# Side-chain choices in an antibody against an ABM domain

A helical methionine, touched by both chains of the starting antibody Fv, marks the site studied here on an ABM domain-containing protein from Rhodobacterales. All structures and binding effects described are computed, not measured.

Target: MTQQVAETVTFTLNAGVTPEQFITLSQASEGFVRSNPGFVFRRLSCGSDGSWTDTVIWKDMQTALEVADSFGKQDFAPALMAAIAPDSVSIRHETILWTLAPN

Starting design: VH: QVQLVQSGAEVKKPGASVKVSCKASGYTFTDYYMNWVRQAPRQGLEWMGMILPNNGTTRYAQKFKDRVTMTRDTSTSTVYMELSSLRSEDTAVYYCARSAPYKLFGLMLMYWGQGTLVTVSS VL: DIVMTQTPLSLSVTPGQPASISCRSSESLDDSDGYAQLYWYLHKPGQPPQLLIYLVSYRYSGVPDRFSGSGSGTDFTLKISRVEAEDVGVYYCMQSHDYPYTFGGGTKVEIK

Predicted complex (target, then binder):
Amino acid sequence: MTQQVAETVTFTLNAGVTPEQFITLSQASEGFVRSNPGFVFRRLSCGSDGSWTDTVIWKDMQTALEVADSFGKQDFAPALMAAIAPDSVSIRHETILWTLAPN
Amino acid sequence: QVQLVQSGAEVKKPGASVKVSCKASGYTFTDYYMNWVRQAPRQGLEWMGMILPNNGTTRYAQKFKDRVTMTRDTSTSTVYMELSSLRSEDTAVYYCARSAPYKLFGLMLMYWGQGTLVTVSS
Amino acid sequence: DIVMTQTPLSLSVTPGQPASISCRSSESLDDSDGYAQLYWYLHKPGQPPQLLIYLVSYRYSGVPDRFSGSGSGTDFTLKISRVEAEDVGVYYCMQSHDYPYTFGGGTKVEIK
């Protein structure tokens, strides 16, 4: 039985990038992410401190790592990279051990 | 803080091999490509290749493909670069350098080791 | 391989004066969204290289605003509006558009 994986990316934006601009840039990746058969769920959030979190749930670790390796090669990636403060970026992959969702 | 600490200087004879280590700390070791870049005396910088520690996937510059092997030990957060069949022109300072998470920013080498001098003398 | 050609090979600059370094690639570095994977590094004596500029024109964290990058296609420029003593070293452009990743030959910047 394979366990789902949470990929959590945290970062801040470069000066002059608005939340609205960044959401538009992030949405450019929708087709790439949605088309992967291992895709389960994604959310993008921002804390009041200006820290952003992009969470994606994948069906297994292999899928998560393969997607992470190819994400930066996509044609939308340079514009995202130009918006993000590069020394602020952290990524983690964690096995999901328990989930609770509404009925 | 991100730190990359390399092994000490080496002196080798032509035809030998050298294995340089790079111990990483301050980040999730498995999630970032590690690159090797060298500089020969009075020469510019030269990219040799990279490794993704999570699965050991490597990409080597064609020039080095037959002589270089990059490996990692995830239990010690250490990357190794081994260069075989050494020649005098391999005398250089060898740097490890960590790029951004995976390849999100291309080859953006933000953090560098202190460098390891390898001298190949006949 | 993409060849990166830098000019000049060296500069001797009076403190406080501007400097300009050219980098030309043997192939276009443009991608479909208008960004190029072109970077500038400074290699100071006794230190590892340090990143100055990423994606043609973006200053890395902590890099003074006297450094600016520009260009597109095959032609890229690093400018230092007022050279200071701490700017001495060898400047390299680098591309990650295609394998193998390649650096320019370097431009040595000296004071006076």

H: and L: mark the antibody's heavy and light chains, and target residues have no prefix. Numbering is sequential along each chain. The methionine is M81, and the starting design serves as the first lead.

1. H:A100G, in CDR-H3, gives a predicted gain and becomes the current lead. Neither residue holds a steady target contact, but nearby H:K103 gains a salt bridge to E7 and packing against A68. H:Y102 leaves I91, and L:Y54 loses its hydrogen bond to N14. Glycine's flexibility may let the loop place its lysine better.

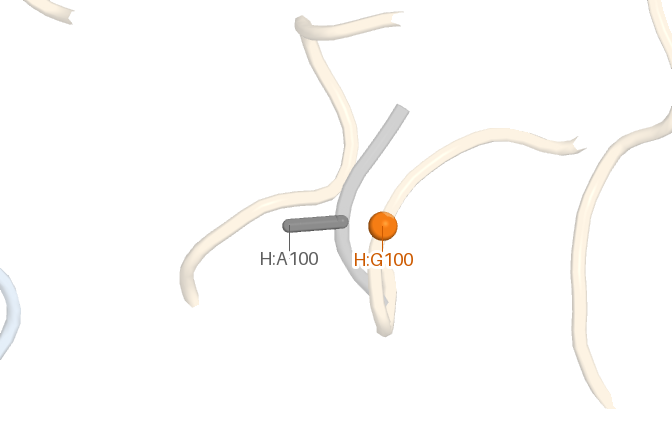
H:A100G is shown with the old residue gray and the new orange; target residues, blue in other close-ups, are too distant to appear. In every panel, a dashed line is a polar contact in that particular model; the description keeps to bonds found in a majority of the models.

2. Pairing H:Y102W with L:Y58T brings a predicted loss. The tryptophan keeps L65 and A68 and reaches I91 and H93, but gives up D69, while the short threonine loses A82. H:K103 also stops packing on E7. Either added bulk in CDR-H3 or reduced CDR-L2 packing could be responsible.

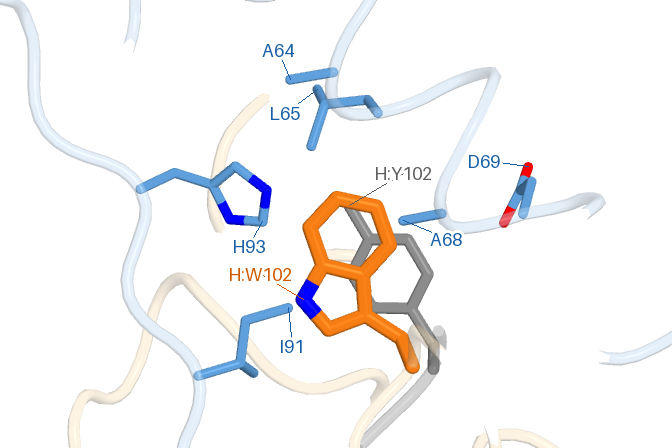
H:Y102W with target residues L65, A68, D69, I91 and H93.

3. H:L107N and L:D31I together produce a predicted gain, and both are carried forward. In CDR-H3, the leucine only grazed K73 and the asparagine has no steady partner. In CDR-L1, isoleucine packs against K73 and P78, where aspartate made no lasting contact. L:Y35 and L:Y58 also settle against M81. The added nonpolar packing is a plausible cause, although neither substitution is tested alone.

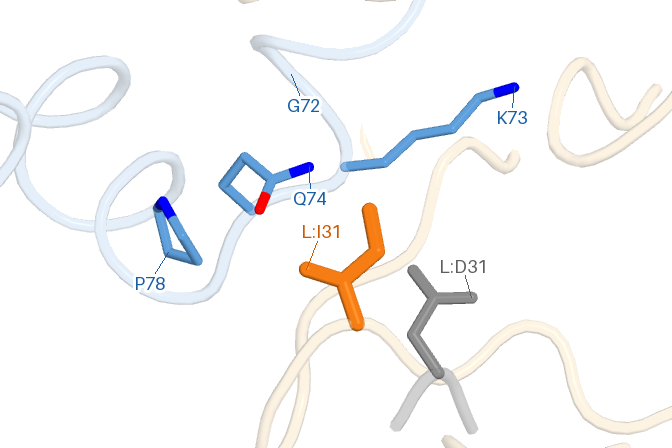
L:D31I beside target residues G72, K73, Q74 and P78.

4. L:I31E results in a predicted loss. Glutamate keeps P78 but loses K73, forming no salt bridge despite the opposite charges, and L:Y35 leaves M81. This position seems better served by nonpolar packing than by an acid.

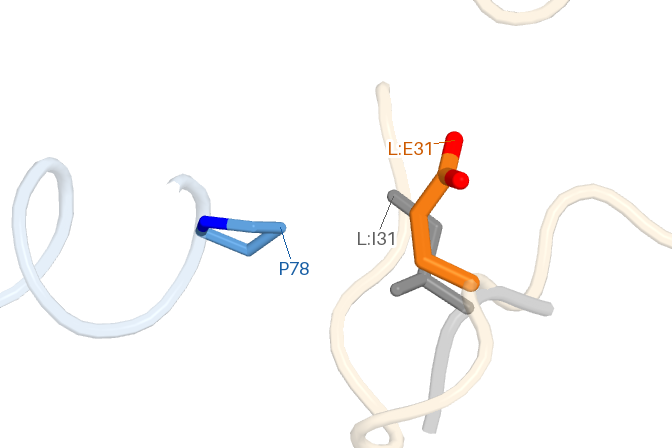
L:I31E near target P78, with the old binder laid onto the new pose.

5. With H:D31W and H:N54Q, the outcome is a predicted loss. The CDR-H1 aspartate lay against I91 and R92, and the CDR-H2 asparagine hydrogen-bonded to the H93 backbone. The antibody now adopts a different pose, with tryptophan on M81, I84 and V89 and glutamine on P86. Such a rearrangement obscures each substitution's local effect.

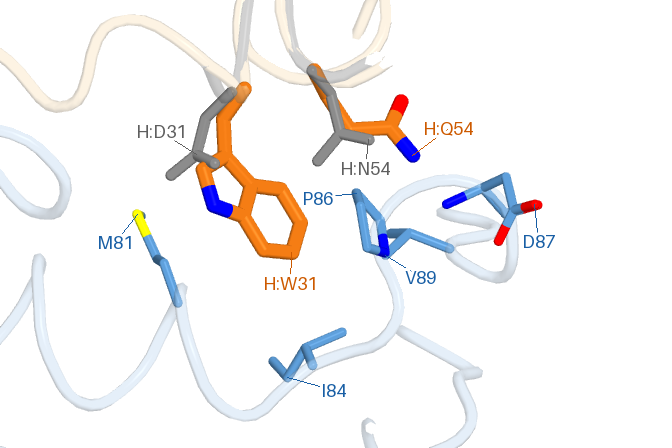
H:D31W and H:N54Q with target M81, I84, P86 and V89, the old binder laid onto the new pose.

6. H:K103V plus H:M108F yields a predicted loss. Lysine supplied the E7 salt bridge, packing on A68 and F71, and a backbone hydrogen bond to G72; valine only rests against A68 and I91. Neither residue at H:108 makes a steady contact here, so losing the lysine's interactions is the likelier, though unproven, explanation.

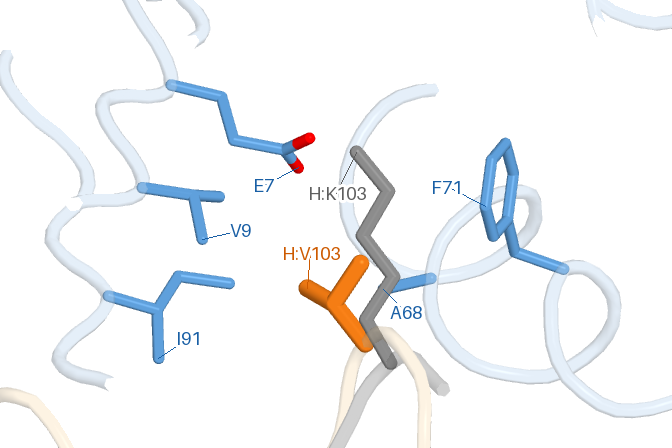
H:K103V among target residues E7, A68, F71 and I91.

7. Combining H:N54D and L:Y60L causes a large predicted loss. In the current lead, the asparagine bonds to the H93 backbone and the tyrosine brushes D87. The variant cannot be placed reliably on the target, so its contacts offer no explanation.

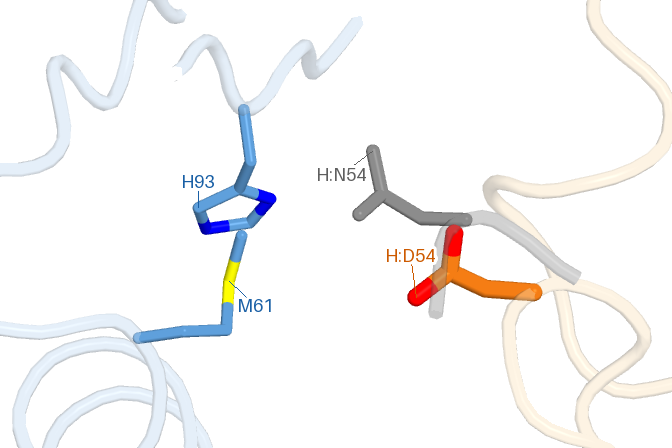
H:N54D with target residues M61 and H93.

8. L:Y35T and L:Y99V lead to a predicted loss. Threonine retains P78 but not M81, and valine, lacking a hydroxyl, cannot replace the CDR-L3 tyrosine's hydrogen bond to D69. L:Y58 leaves M81 as well. The reach of either tyrosine may matter.

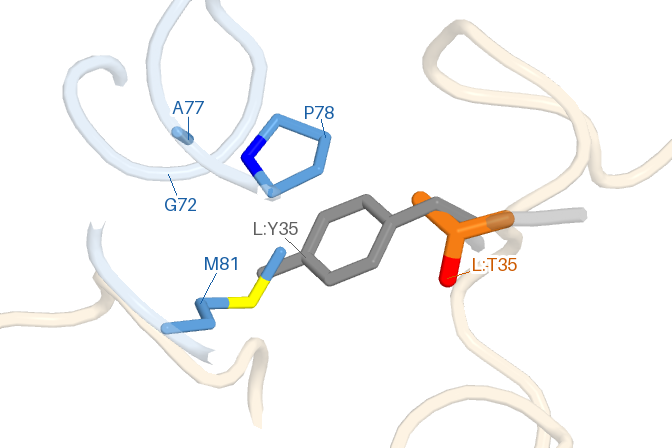
L:Y35T near target residues A77, P78 and M81.

9. For H:L52V with L:Y54T, the predicted loss is large. The leucine packed against L65 and the framework tyrosine against P86. Shorter side chains might undermine both patches, but with no dependable pose for the variant, the cause remains uncertain.

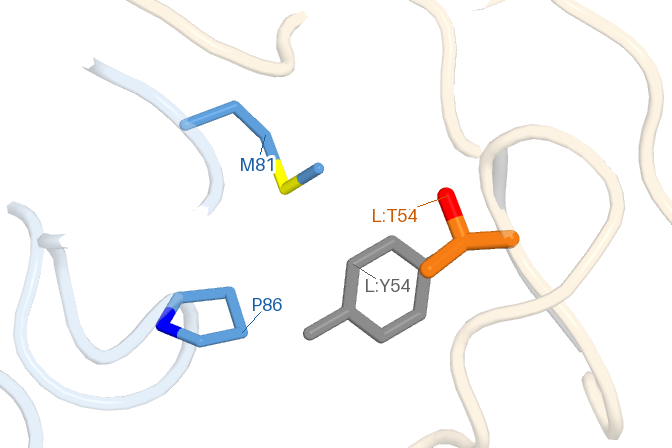
L:Y54T with target M81 and P86, the variant laid onto the earlier design's pose.

10. H:F105L alone incurs a large predicted loss. Leucine touches M81 and P86 just as phenylalanine did, so the identity of its partners does not explain the drop. Elsewhere, H:L104 loses A77, L:I31 loses K73 and L:Y35 loses M81. The broad aromatic ring may support the surrounding packing in a way leucine cannot.

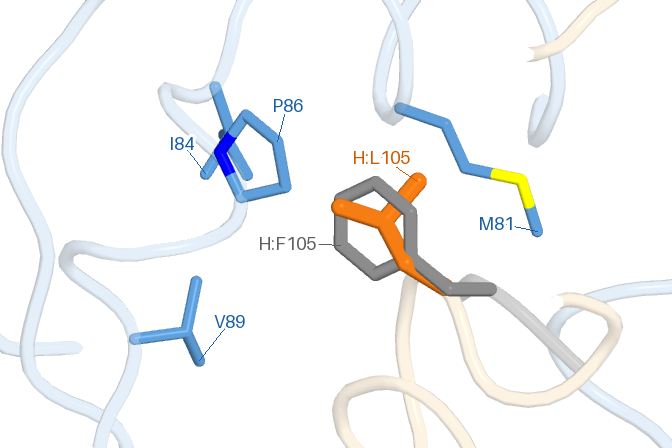
H:F105L with target residues M81, I84, P86 and V89.

11. H:F105R also gives a large predicted loss. Arginine merely skims M81 and loses P86, while H:K103 gives up its A68 packing and its backbone bond to G72. A charged group probably suits this nonpolar patch poorly.

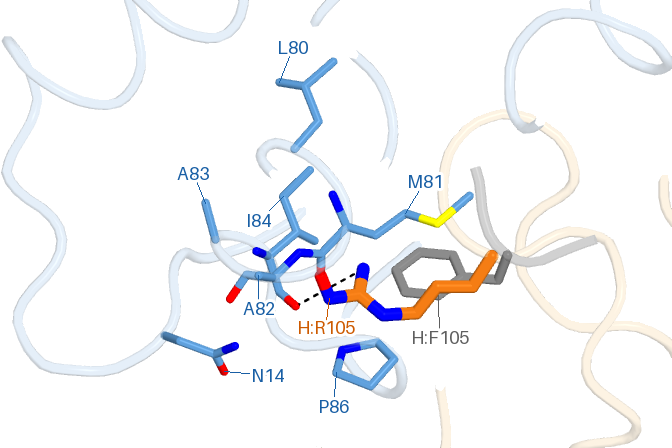
H:F105R with target residues L80, M81, I84 and P86.

12. H:F105G registers a predicted loss. With no side chain, the residue makes only glancing contact with G72 and M81. The pose shifts, and H:L104 leaves F71 and A77, again suggesting that the ring supports its neighbours. The shift may allow some compensation, but the contacts do not establish why glycine costs less than leucine.

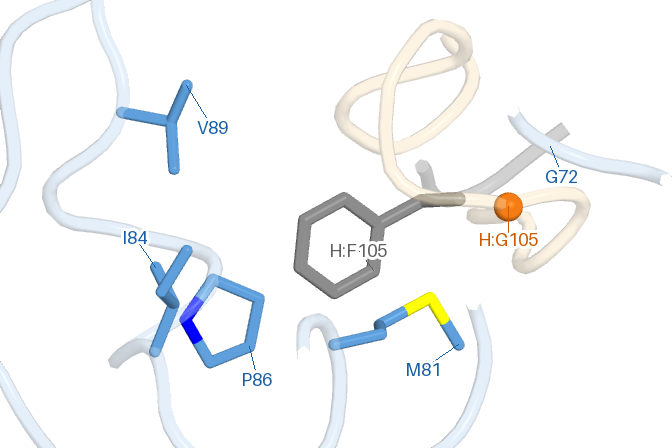
H:F105G with target residues G72, M81, I84 and P86.

13. Together, H:K103A and H:F105D bring a predicted loss. Alanine forfeits the E7 salt bridge and only brushes V9, F71 and I91, while aspartate keeps M81 but loses P86. The pose shifts here too. Removing a charge pair and placing an acid on a nonpolar surface could both contribute, though the contacts leave unclear why the loss is not larger.

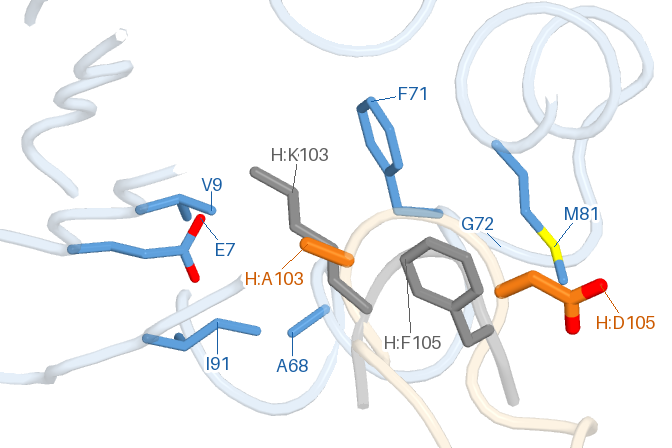
H:K103A and H:F105D with target residues E7, V9, F71, M81 and I91.

14. L:I31V with L:Y35L ends in a predicted loss. Valine, one carbon smaller than isoleucine, loses P78 and scarcely reaches K73. Leucine preserves the tyrosine's contacts with P78 and M81, while H:Y102 stops packing on D69. Reduced reach at L:31 is a reasonable inference, but the missing ring at L:35 could also count.

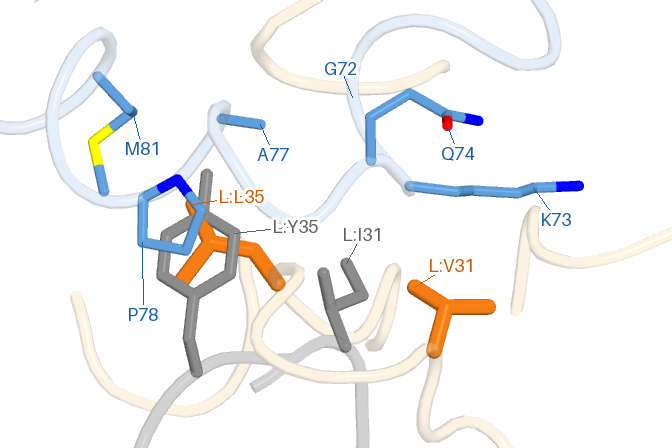
L:I31V and L:Y35L near target residues K73, P78 and M81.

15. H:T57K and H:Y102G deliver a large predicted gain, and both enter the current lead. Each makes less contact than its predecessor. The CDR-H2 lysine trades packing on L65 for a light touch on D69. Glycine only grazes A68 and I91, whereas tyrosine packed on A68 and D69 and hydrogen-bonded to the latter. However, H:Y33 now packs against and hydrogen-bonds to D69, and H:Y32 bonds to the I91 backbone, although some light-chain contacts with K73 and M81 lapse. Removing the bulky ring may let CDR-H1 seat better, but the two substitutions' contributions cannot be separated.

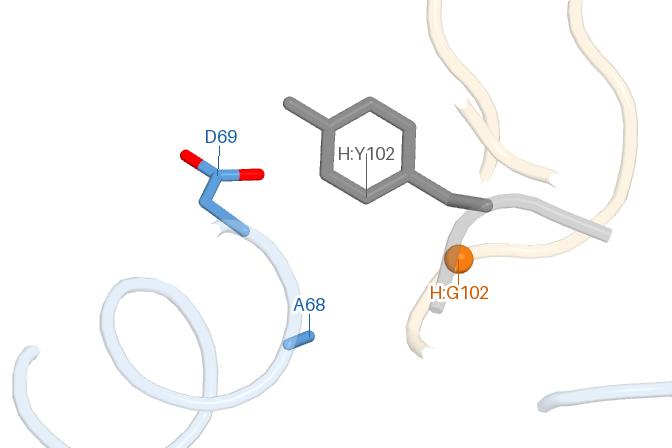
H:Y102G beside target residues A68 and D69.

16. L:Y58R leaves predicted binding essentially unchanged and is not retained. Arginine packs on A82, as tyrosine did, and adds a hydrogen bond to its backbone. The cost of desolvating and ordering a flexible, charged side chain may offset that bond.

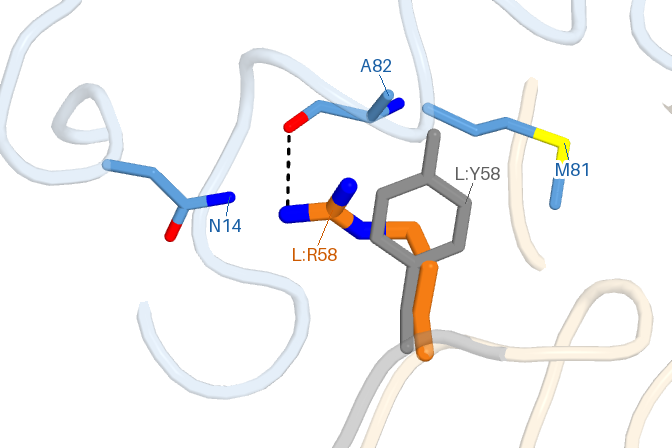
L:Y58R with target residues N14, M81 and A82.

17. H:Y33Q combined with H:K103I produces a large predicted loss. Glutamine loses the tyrosine's hold on D69. Isoleucine keeps packing on E7, F71 and I91 and the backbone bond to G72, but loses A68 and cannot form the salt bridge. Polar interactions with both acids thus vanish together, and the remaining packing apparently cannot compensate.

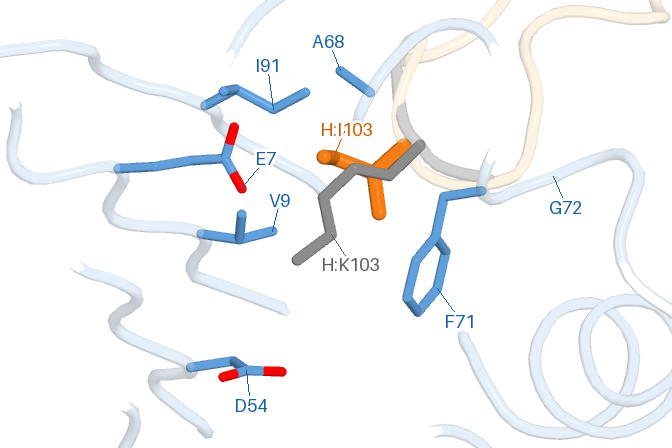
H:K103I among target residues E7, A68, F71, G72 and I91.

The best design overall is that of trial 15, a large predicted gain over the start with a confidently modelled interface. It carries H:T57K, H:A100G, H:Y102G, H:L107N and L:D31I.

Final design: VH: QVQLVQSGAEVKKPGASVKVSCKASGYTFTDYYMNWVRQAPRQGLEWMGMILPNNGKTRYAQKFKDRVTMTRDTSTSTVYMELSSLRSEDTAVYYCARSGPGKLFGNMLMYWGQGTLVTVSS VL: DIVMTQTPLSLSVTPGQPASISCRSSESLDISDGYAQLYWYLHKPGQPPQLLIYLVSYRYSGVPDRFSGSGSGTDFTLKISRVEAEDVGVYYCMQSHDYPYTFGGGTKVEIK

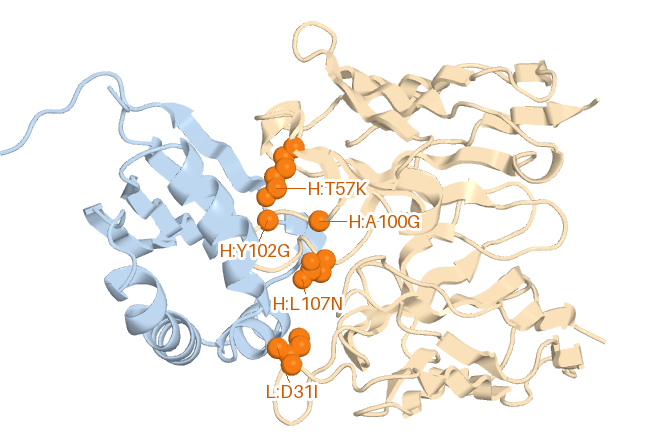
The final complex has the target in pale blue and the binder in pale orange, with side chains that differ from the start as orange spheres.

Against this target, the predictions favor an interface centred on CDR-H3. The clearest preference is for phenylalanine at H:105, covering M81, I84, P86 and V89, next to H:L104 on F71, A77, L80 and M81. Lysine appears to suit H:103, where its hydrocarbon stem can pack while its charge pairs with E7, although it is replaced only in paired substitutions. Glycine is favored at H:100 and, together with H:K57, at H:102.

Around that centre, the models favor tyrosines that hydrogen-bond to D69 (H:Y33) and the I91 backbone (H:Y32). They also keep sizeable nonpolar or aromatic groups on P78 (L:I31 and L:Y35), L65 (H:L52) and P86 (L:Y54 and L:Y60), mostly on the evidence of contacts and paired changes. L:58 accepts tyrosine or arginine. The predictions argue against shrinking or charging H:105, putting an acid at L:31, and leaving E7 and D69 without polar partners.